# Binder substitutions against a STAS/SEC14 domain protein

The target is a STAS/SEC14 domain-containing protein from Hyphomicrobiales.

Target sequence: MSLHLQSVRVKTGSHDTEGLLIFADDLLVAVLVRLSDDHEEDAGKWFLEAGFDGADDPVQPKFVDLDEAQAWIYRRLGGH

Starting minibinder: MSEVEKLLAEMPLEELEELVEELPPETRALLRKVIRQYKERGGDSFRRKNLAAAVYIIISPGNGGDAEEFIREWLERRARRRQ

Predicted structure:
């Protein structure tokens, strides 16, 4: 299993304008949004806006960077 | 959840598919794939609220303006066609 990342620009009325779609084997598994400077100590983190299958989590974590996000998603999708 | 995400989550799936057909080609192709995935894997594995969030994010760059404005205008056009 490999993850494919696709950037999207977000225009939803907030300053969080960087979005990322993550696919595993051509299936959408996560949607991330990069938190703007409005989020203080969480600025620049990647927020799990939506997750699917094993990547769905009601807590909706904030990742320090994309390496952390991809590792987390990989593990949640059964990557042992 | 934003007002737009609520509209997308409450919209009948058939109506959402009609909206997707009016989007630019790249955006339309992506959302067709996401909706097909939802139809095949939905329920606990792919919840409707997560579909709505994904659609909202994906639509936002492809409408030439605010995603909320695009969706409201589309709904108004659809309502006029049914009169």
């Amino acid at each position: 299993m490999s993850l494919h990342l696709q950037s999207v620009r977000v225009k939803t009325g907030s300053h969080d304008t960087e979005g990322l779609l993550i696919f595993a084997d051509d299936l959408l598994v996560a949607v991330l949004v990069r938190l703007s400077d409005d989020h203080e100590e969480d600025a620049g983190k990647w927020f799990l806006e939506a997750g699917f299958d094993g990547a769905d989590d009601p807590v909706q974590p904030k990742f320090v960077d994309l390496d952390e996000a991809q590792a987390w998603i990989y593990r949640r999708l059964g990557g042992h | 959840m934003s007002e737009v995400e609520k509209l997308l989550a409450e919209m009948p799936l058939e109506e959402l598919e009609e909206l997707v057909e009016e989007l630019p080609p790249e955006t339309r192709a992506l959302l067709r794939k996401v909706i097909r995935q939802y139809k095949e894997r939905g329920g606990d594995s792919f919840r409707r609220k997560n579909l709505a969030a994904a659609v909202y994010i994906i639509i936002s760059p492809g409408n030439g303006g605010d995603a909320e404005e695009f969706i409201r205008e589309w709904l108004e056009r659809r309502a006029r066609r049914r009169q």

All structures and binding changes here are computed predictions, not laboratory measurements.

## 1. F46→Y

The binder's F46 rests against target F52. Would F46→Y make the complex more or less stable?

Less stable, by prediction. Y46 hydrogen-bonds to target D56, but binder K33 and S45 lose their bonds to target D26 and D53, which may outweigh that gain.

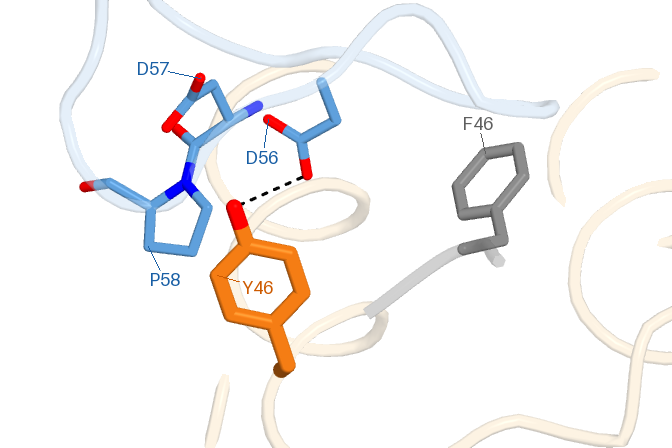
F46→Y near target D56 and P58, with the old binder overlaid on the new pose (old side chain gray, new orange, target blue). Only one of the repeated predictions is pictured each time, with dashes for its possible hydrogen bonds; the description keeps to bonds found in a majority of the models.

## 2. E26→S, Q37→L, R47→S, Y56→L

Binder E26 has no steady contact, while Q37 meets target L27 and L28, R47 pairs with target D56, and Y56 touches target T12. Does this mutant bind less or more avidly?

Far less avidly, the prediction says, with no reliable pose. Losing R47's salt bridge is one possible cause among several.

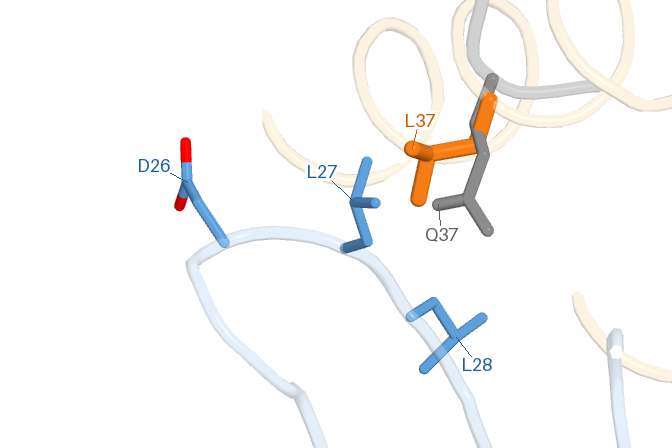
Q37→L overlaid on the earlier pose, beside target D26, L27 and L28.

## 3. E26→P, R41→W, A53→V, S60→E

Binder E26 lacks a steady partner, R41 pairs with target D53, A53 grazes target E49 and A50, and S60 bonds to target K11's backbone. With these substitutions, does binding go down?

Yes, predicted binding drops. W41 lies against target L27, F52 and D53, V53 meets target E49 and A50, and E60 keeps the backbone bond. The added packing may not repay the loss of R41's salt bridge and binder Y56's contact with target T12.

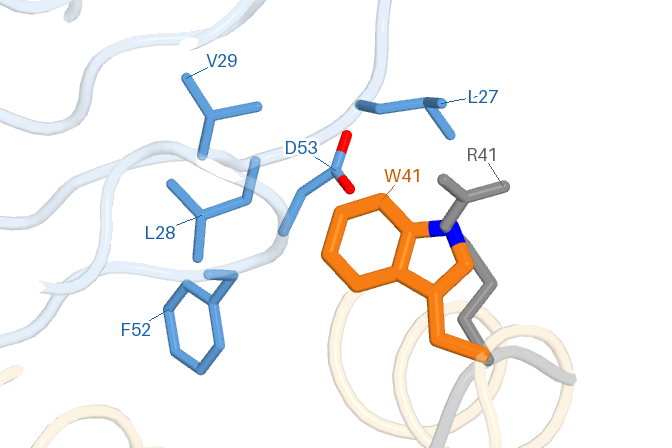
R41→W among target L27, F52 and D53.

## 4. E26→R, R47→M, I58→M, G65→A

Binder R47 pairs with target D56, I58 touches target L21, G65 brushes target K11, and E26 has no steady contact. Could these substitutions tighten the hold?

No, a far looser hold is predicted, without a dependable pose. R47's charge is removed again, though its share of the loss is unknown.

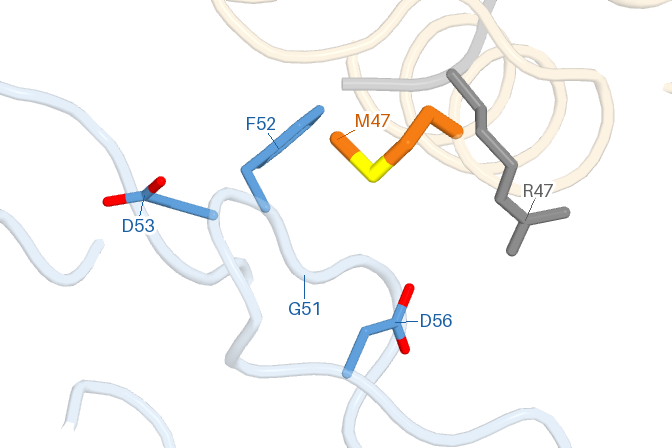
R47→M near target F52, D53 and D56.

## 5. L30→W, S45→N, N50→S, S60→A

Binder L30 touches target F23, while S45, N50 and S60 hydrogen-bond to the target backbone at D53, G51 and K11, respectively. Would this mutant's complex be more or less stable?

Much less stable in the model, which finds no convincing pose. Serine may be too short to replace N50, or tryptophan too bulky at 30.

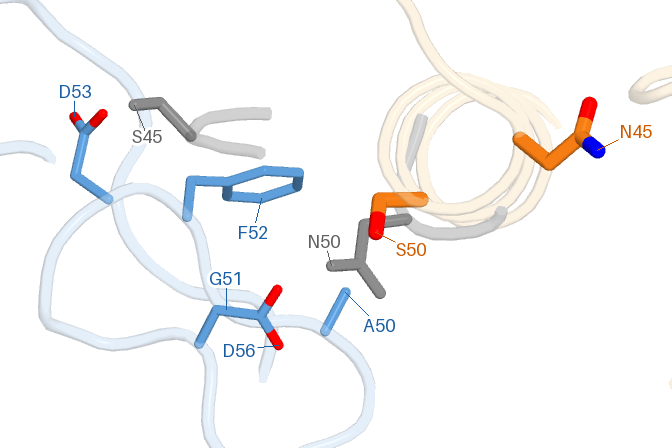
N50→S and S45→N overlaid on the earlier pose, near target G51, F52 and D53.

## 6. L30→I, Q37→R, A53→K, I57→F

Binder L30 meets target F23, Q37 meets target L27 and L28, A53 skims target E49 and A50, and I57 touches target V10 and V31. Is this mutant's binding less or more avid?

More avid, as predicted, and it replaces the starting design as the current lead. The pose shifts. I30 keeps the F23 contact, R37 and K53 form salt bridges with target D53 and E49, and F57 also reaches target V33 and E49. Binder R41 switches its salt bridge to target D56, and F46 leaves target F52. Matching charges and fuller packing probably help, but no substitution can take sole credit.

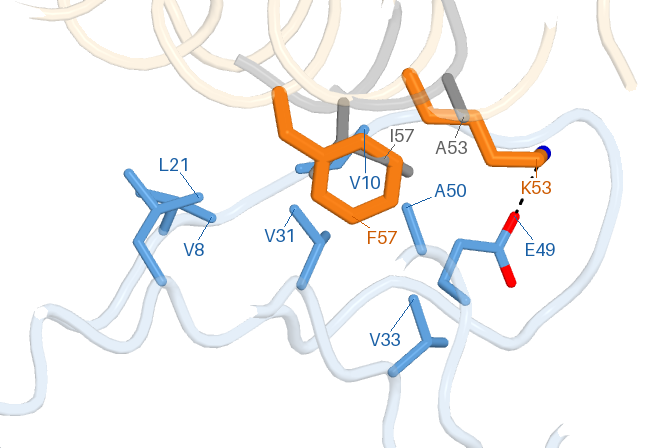
I57→F and A53→K near target V10, V31, V33 and E49.

## 7. K53→Y

Binder K53 lies against target A50 and forms a salt bridge with target E49. Does K53→Y reduce binding?

Yes, predicted binding falls sharply, and no trustworthy pose emerges. Tyrosine cannot supply the positive charge, and its ring may crowd the site.

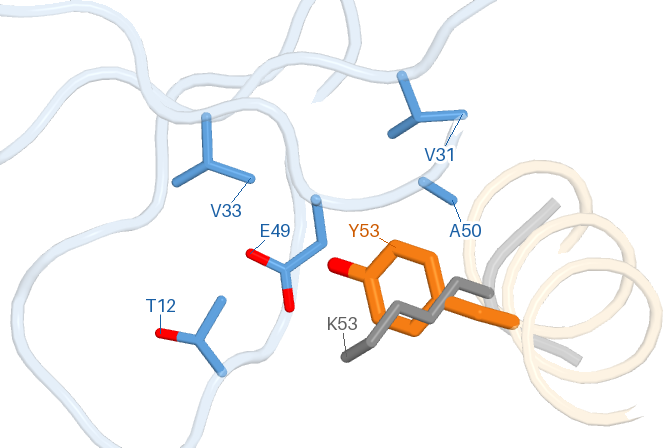
K53→Y beside target E49 and A50.

## 8. A54→Y

Binder A54 sits against target F52. Could A54→Y give a tighter hold?

No, the modelled hold is far looser, with no settled pose. There is probably too little room here for a large ring.

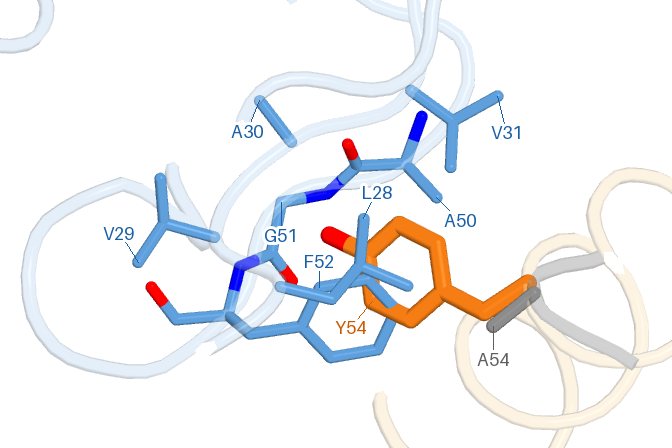
A54→Y overlaid on the earlier pose, near target L28, V31 and F52.

## 9. K53→M, Y56→A

Binder K53 pairs with target E49, while Y56 touches target V10 and bonds to target K11's backbone. Would these substitutions raise or lower stability?

They lower it greatly, by prediction, leaving the pose uncertain. Methionine offers length without charge and alanine removes the ring, and either loss could matter.

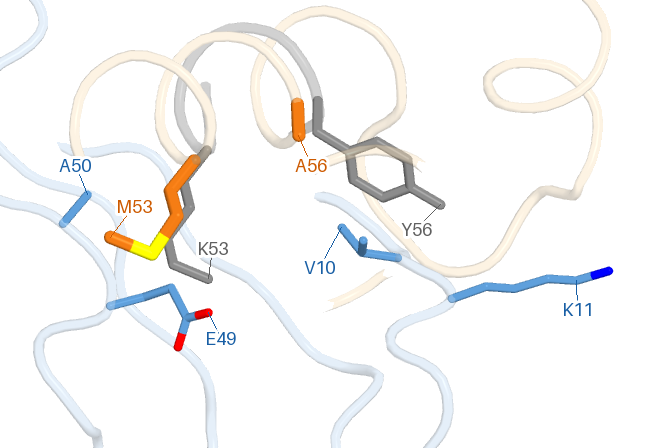
K53→M and Y56→A overlaid on the earlier pose, near target V10, K11 and E49.

## 10. F57→S

Binder F57 nestles among target V10, V31, V33 and E49. Does the F57→S mutant bind less or more avidly?

Far less avidly, according to the model, which cannot place it reliably. Small, polar serine probably leaves the valine patch uncovered.

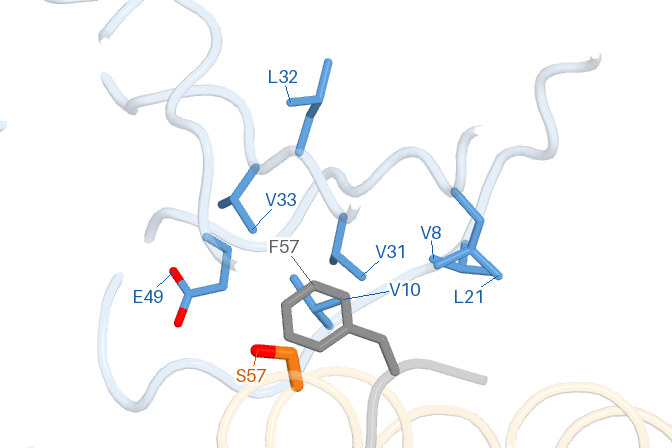
F57→S among target V10, V31, V33 and E49.

## 11. R37→D, N50→F

Binder R37 pairs with target D53 and bonds to target L28's backbone, while N50 bonds to target G51's backbone. Does binding go down with these substitutions?

Yes, computed binding drops steeply, with no credible pose. Aspartate may repel target D53, and phenylalanine's side chain cannot make N50's hydrogen bond.

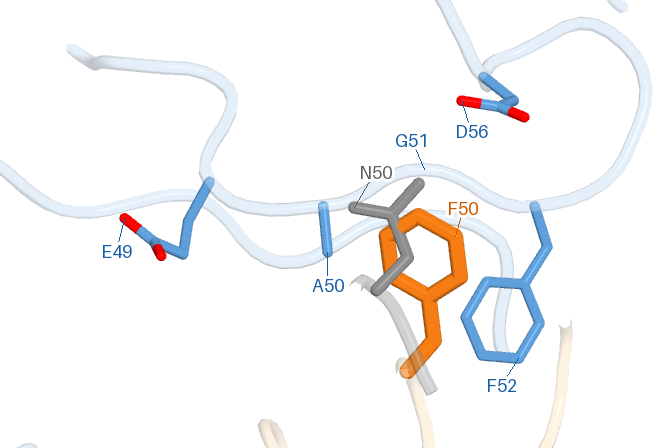
N50→F beside target A50, G51 and F52.

## 12. I30→T, R47→L, I58→L, G65→A

Binder I30, R47, I58 and G65 contact target F23, D56, L21 and K11, respectively. Could changing them tighten the hold?

No, the expected hold is much looser, and the pose is unresolved. Every mutant replacing R47 has fared badly, though always with other substitutions present.

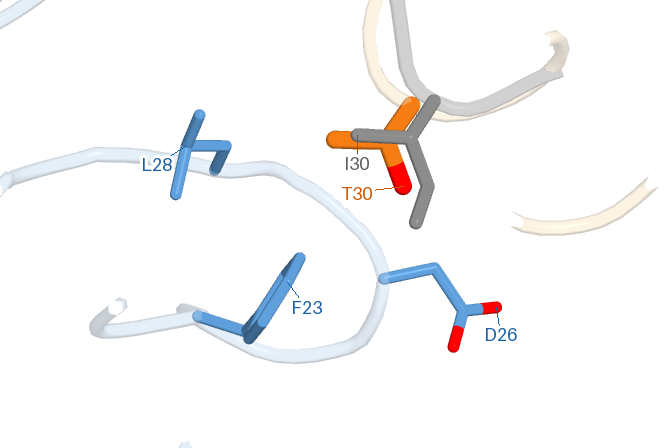
I30→T overlaid on the earlier pose, near target F23, D26 and L28.

## 13. R37→F

Binder R37 touches target L27, bonds to target L28's backbone and pairs with target D53. Would R37→F make the complex more or less stable?

About equally stable, by prediction, so the current lead stays. F37 leans on target F52 and D53, while binder R41 takes over the D53 salt bridge. Ring packing and this neighboring charge seem to compensate.

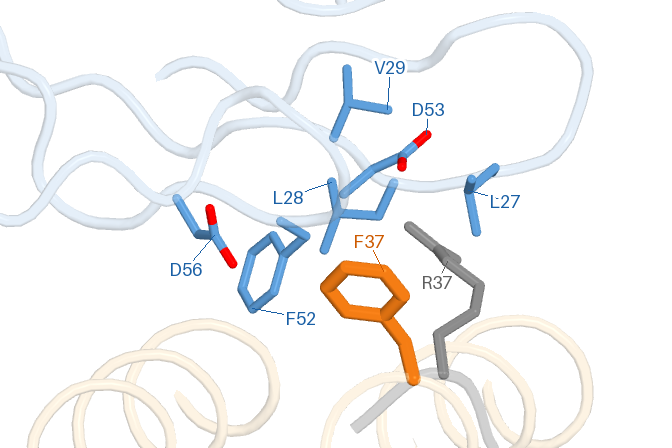
R37→F near target L27, F52 and D53.

## 14. N50→D

Binder N50 lies against target A50 and F52 and bonds to target G51's backbone. Is the N50→D mutant less or more avid?

Far less avid in the prediction, with no dependable pose. Aspartate has nearly the same shape, but it lacks the amide's hydrogen-bond donor and adds negative charge to a site already flanked by acids. Either could explain the loss.

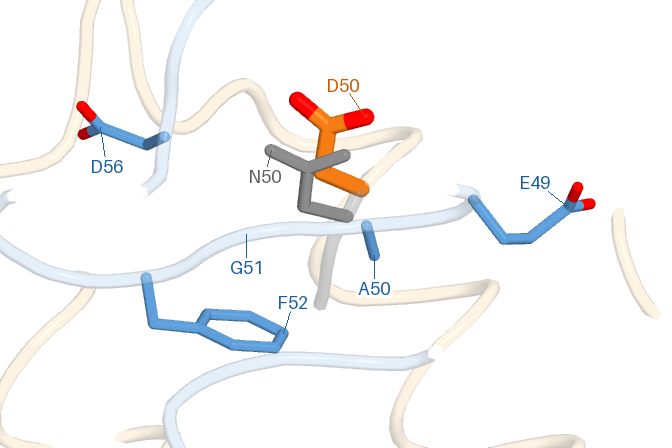
N50→D overlaid on the earlier pose, near target E49, G51 and D56.

## 15. F46→N, K53→Y

Binder F46 now covers target D56, D57, P58 and Q60, and K53 pairs with target E49. Do these substitutions weaken binding?

Yes, predicted binding plunges, without a reliable pose. K53→Y did this alone, so the result says little about F46→N.

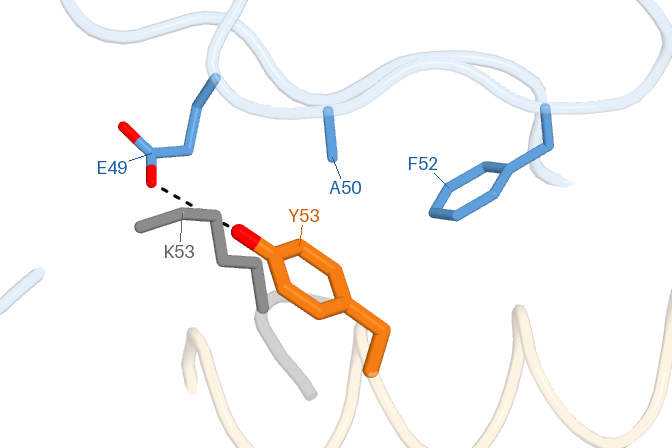
K53→Y near target E49, A50 and F52.

## 16. I30→E, V34→A, R37→Y, F46→R

Binder I30 touches target F23, V34 meets target L28 and F52, R37 pairs with target D53, and F46 covers the target loop around P58. Could this mutant hold more tightly?

No, it is predicted to hold far more loosely, and its placement is uncertain. Position 37 tolerated a ring, so losing nonpolar contact at the other positions seems the likelier cause.

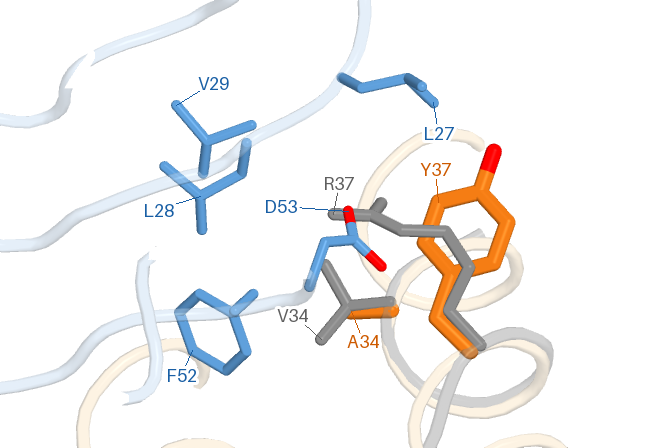
R37→Y and V34→A overlaid on the earlier pose, near target L28, F52 and D53.

## 17. K33→N, R37→S

Binder K33 and R37 both touch target L27, and R37 also bonds to target L28 and D53. Would these substitutions make the complex more or less stable?

Much less stable, as modelled. N33 still touches target L27, but S37 only grazes target D53. Farther away, binder Y56 and G65 lose contacts with target V10 and K11. Serine may be too small to do what arginine or phenylalanine does, although K33→N could contribute.

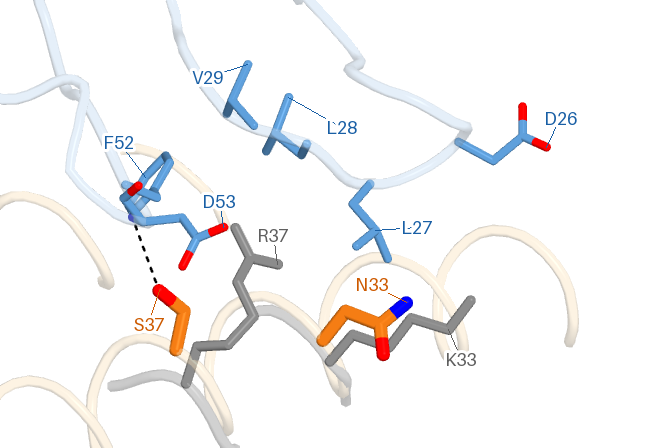
R37→S and K33→N near target D26, L27 and D53.

## 18. E5→Q, P61→A

Binder E5 sits near the similarly charged target E49, and P61 touches target V8. Does this mutant bind less or more avidly?

More avidly, by prediction, and it becomes the current lead. Q5 brushes target K11 and E49, and A61 keeps the V8 contact. Binder K53 gains a bond to target E49's backbone, and I58 reaches target L28. Relief of charge repulsion, a more regular helix without proline, or both may be responsible.

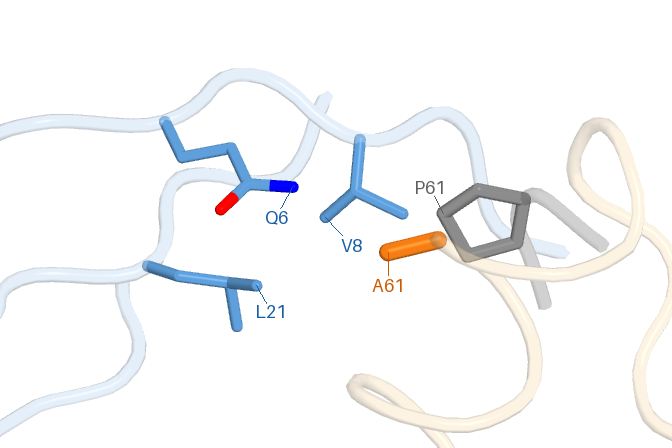
P61→A near target Q6, V8 and L21.

## 19. S60→A

Binder S60 now only skims target V8, R9 and V10. Does S60→A lower binding?

No, predicted binding rises, and the substitution is kept. A60 just grazes target V8, so contacts do not explain the gain. Alanine's preference for helices might. Its earlier appearance in mutant 5 came with other substitutions and a different lead.

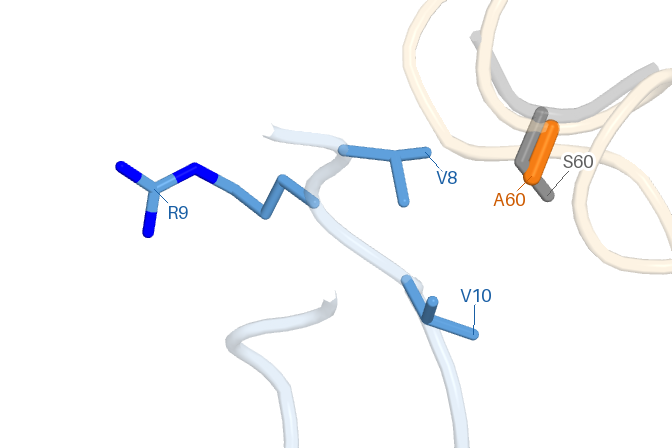
S60→A beside target V8, R9 and V10.

## What does this target want from a binder?

The best design overall carries E5→Q, L30→I, Q37→R, A53→K, I57→F, S60→A and P61→A. It has a confidently modelled interface and is predicted to bind far better than the start.

Final sequence: MSEVQKLLAEMPLEELEELVEELPPETRAILRKVIRRYKERGGDSFRRKNLAKAVYFIIAAGNGGDAEEFIREWLERRARRRQ

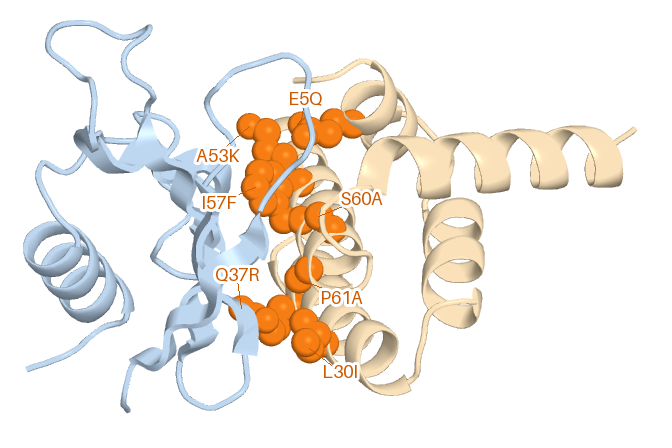
The final complex, with the target pale blue, the binder pale orange and side chains that differ from the start as orange spheres.

The predictions favor nonpolar side chains over the target's strands, with positive charges facing its acidic residues. Single substitutions give the clearest guidance on the binder: large, nonpolar F57 over target V10, V31 and V33, small A54 against target F52, the N50 amide at target G51's backbone, and positive K53 beside target E49. Position 37 accepts arginine or phenylalanine, and alanine suits 60.

With less direct support, they favor binder I30, V34 and I58 against target F23, L28 and L21, Y56 against target V10, and F46 over the target's P58 loop. Binder K33 pairs with target D26, and R41 and R47 with target D56.

The predictions argue against bulk at binder position 54, tyrosine at 53, aspartate at 50 and serine at 57. More tentatively, they disfavor very short side chains at 37, losing R47, and placing acids near the target's own.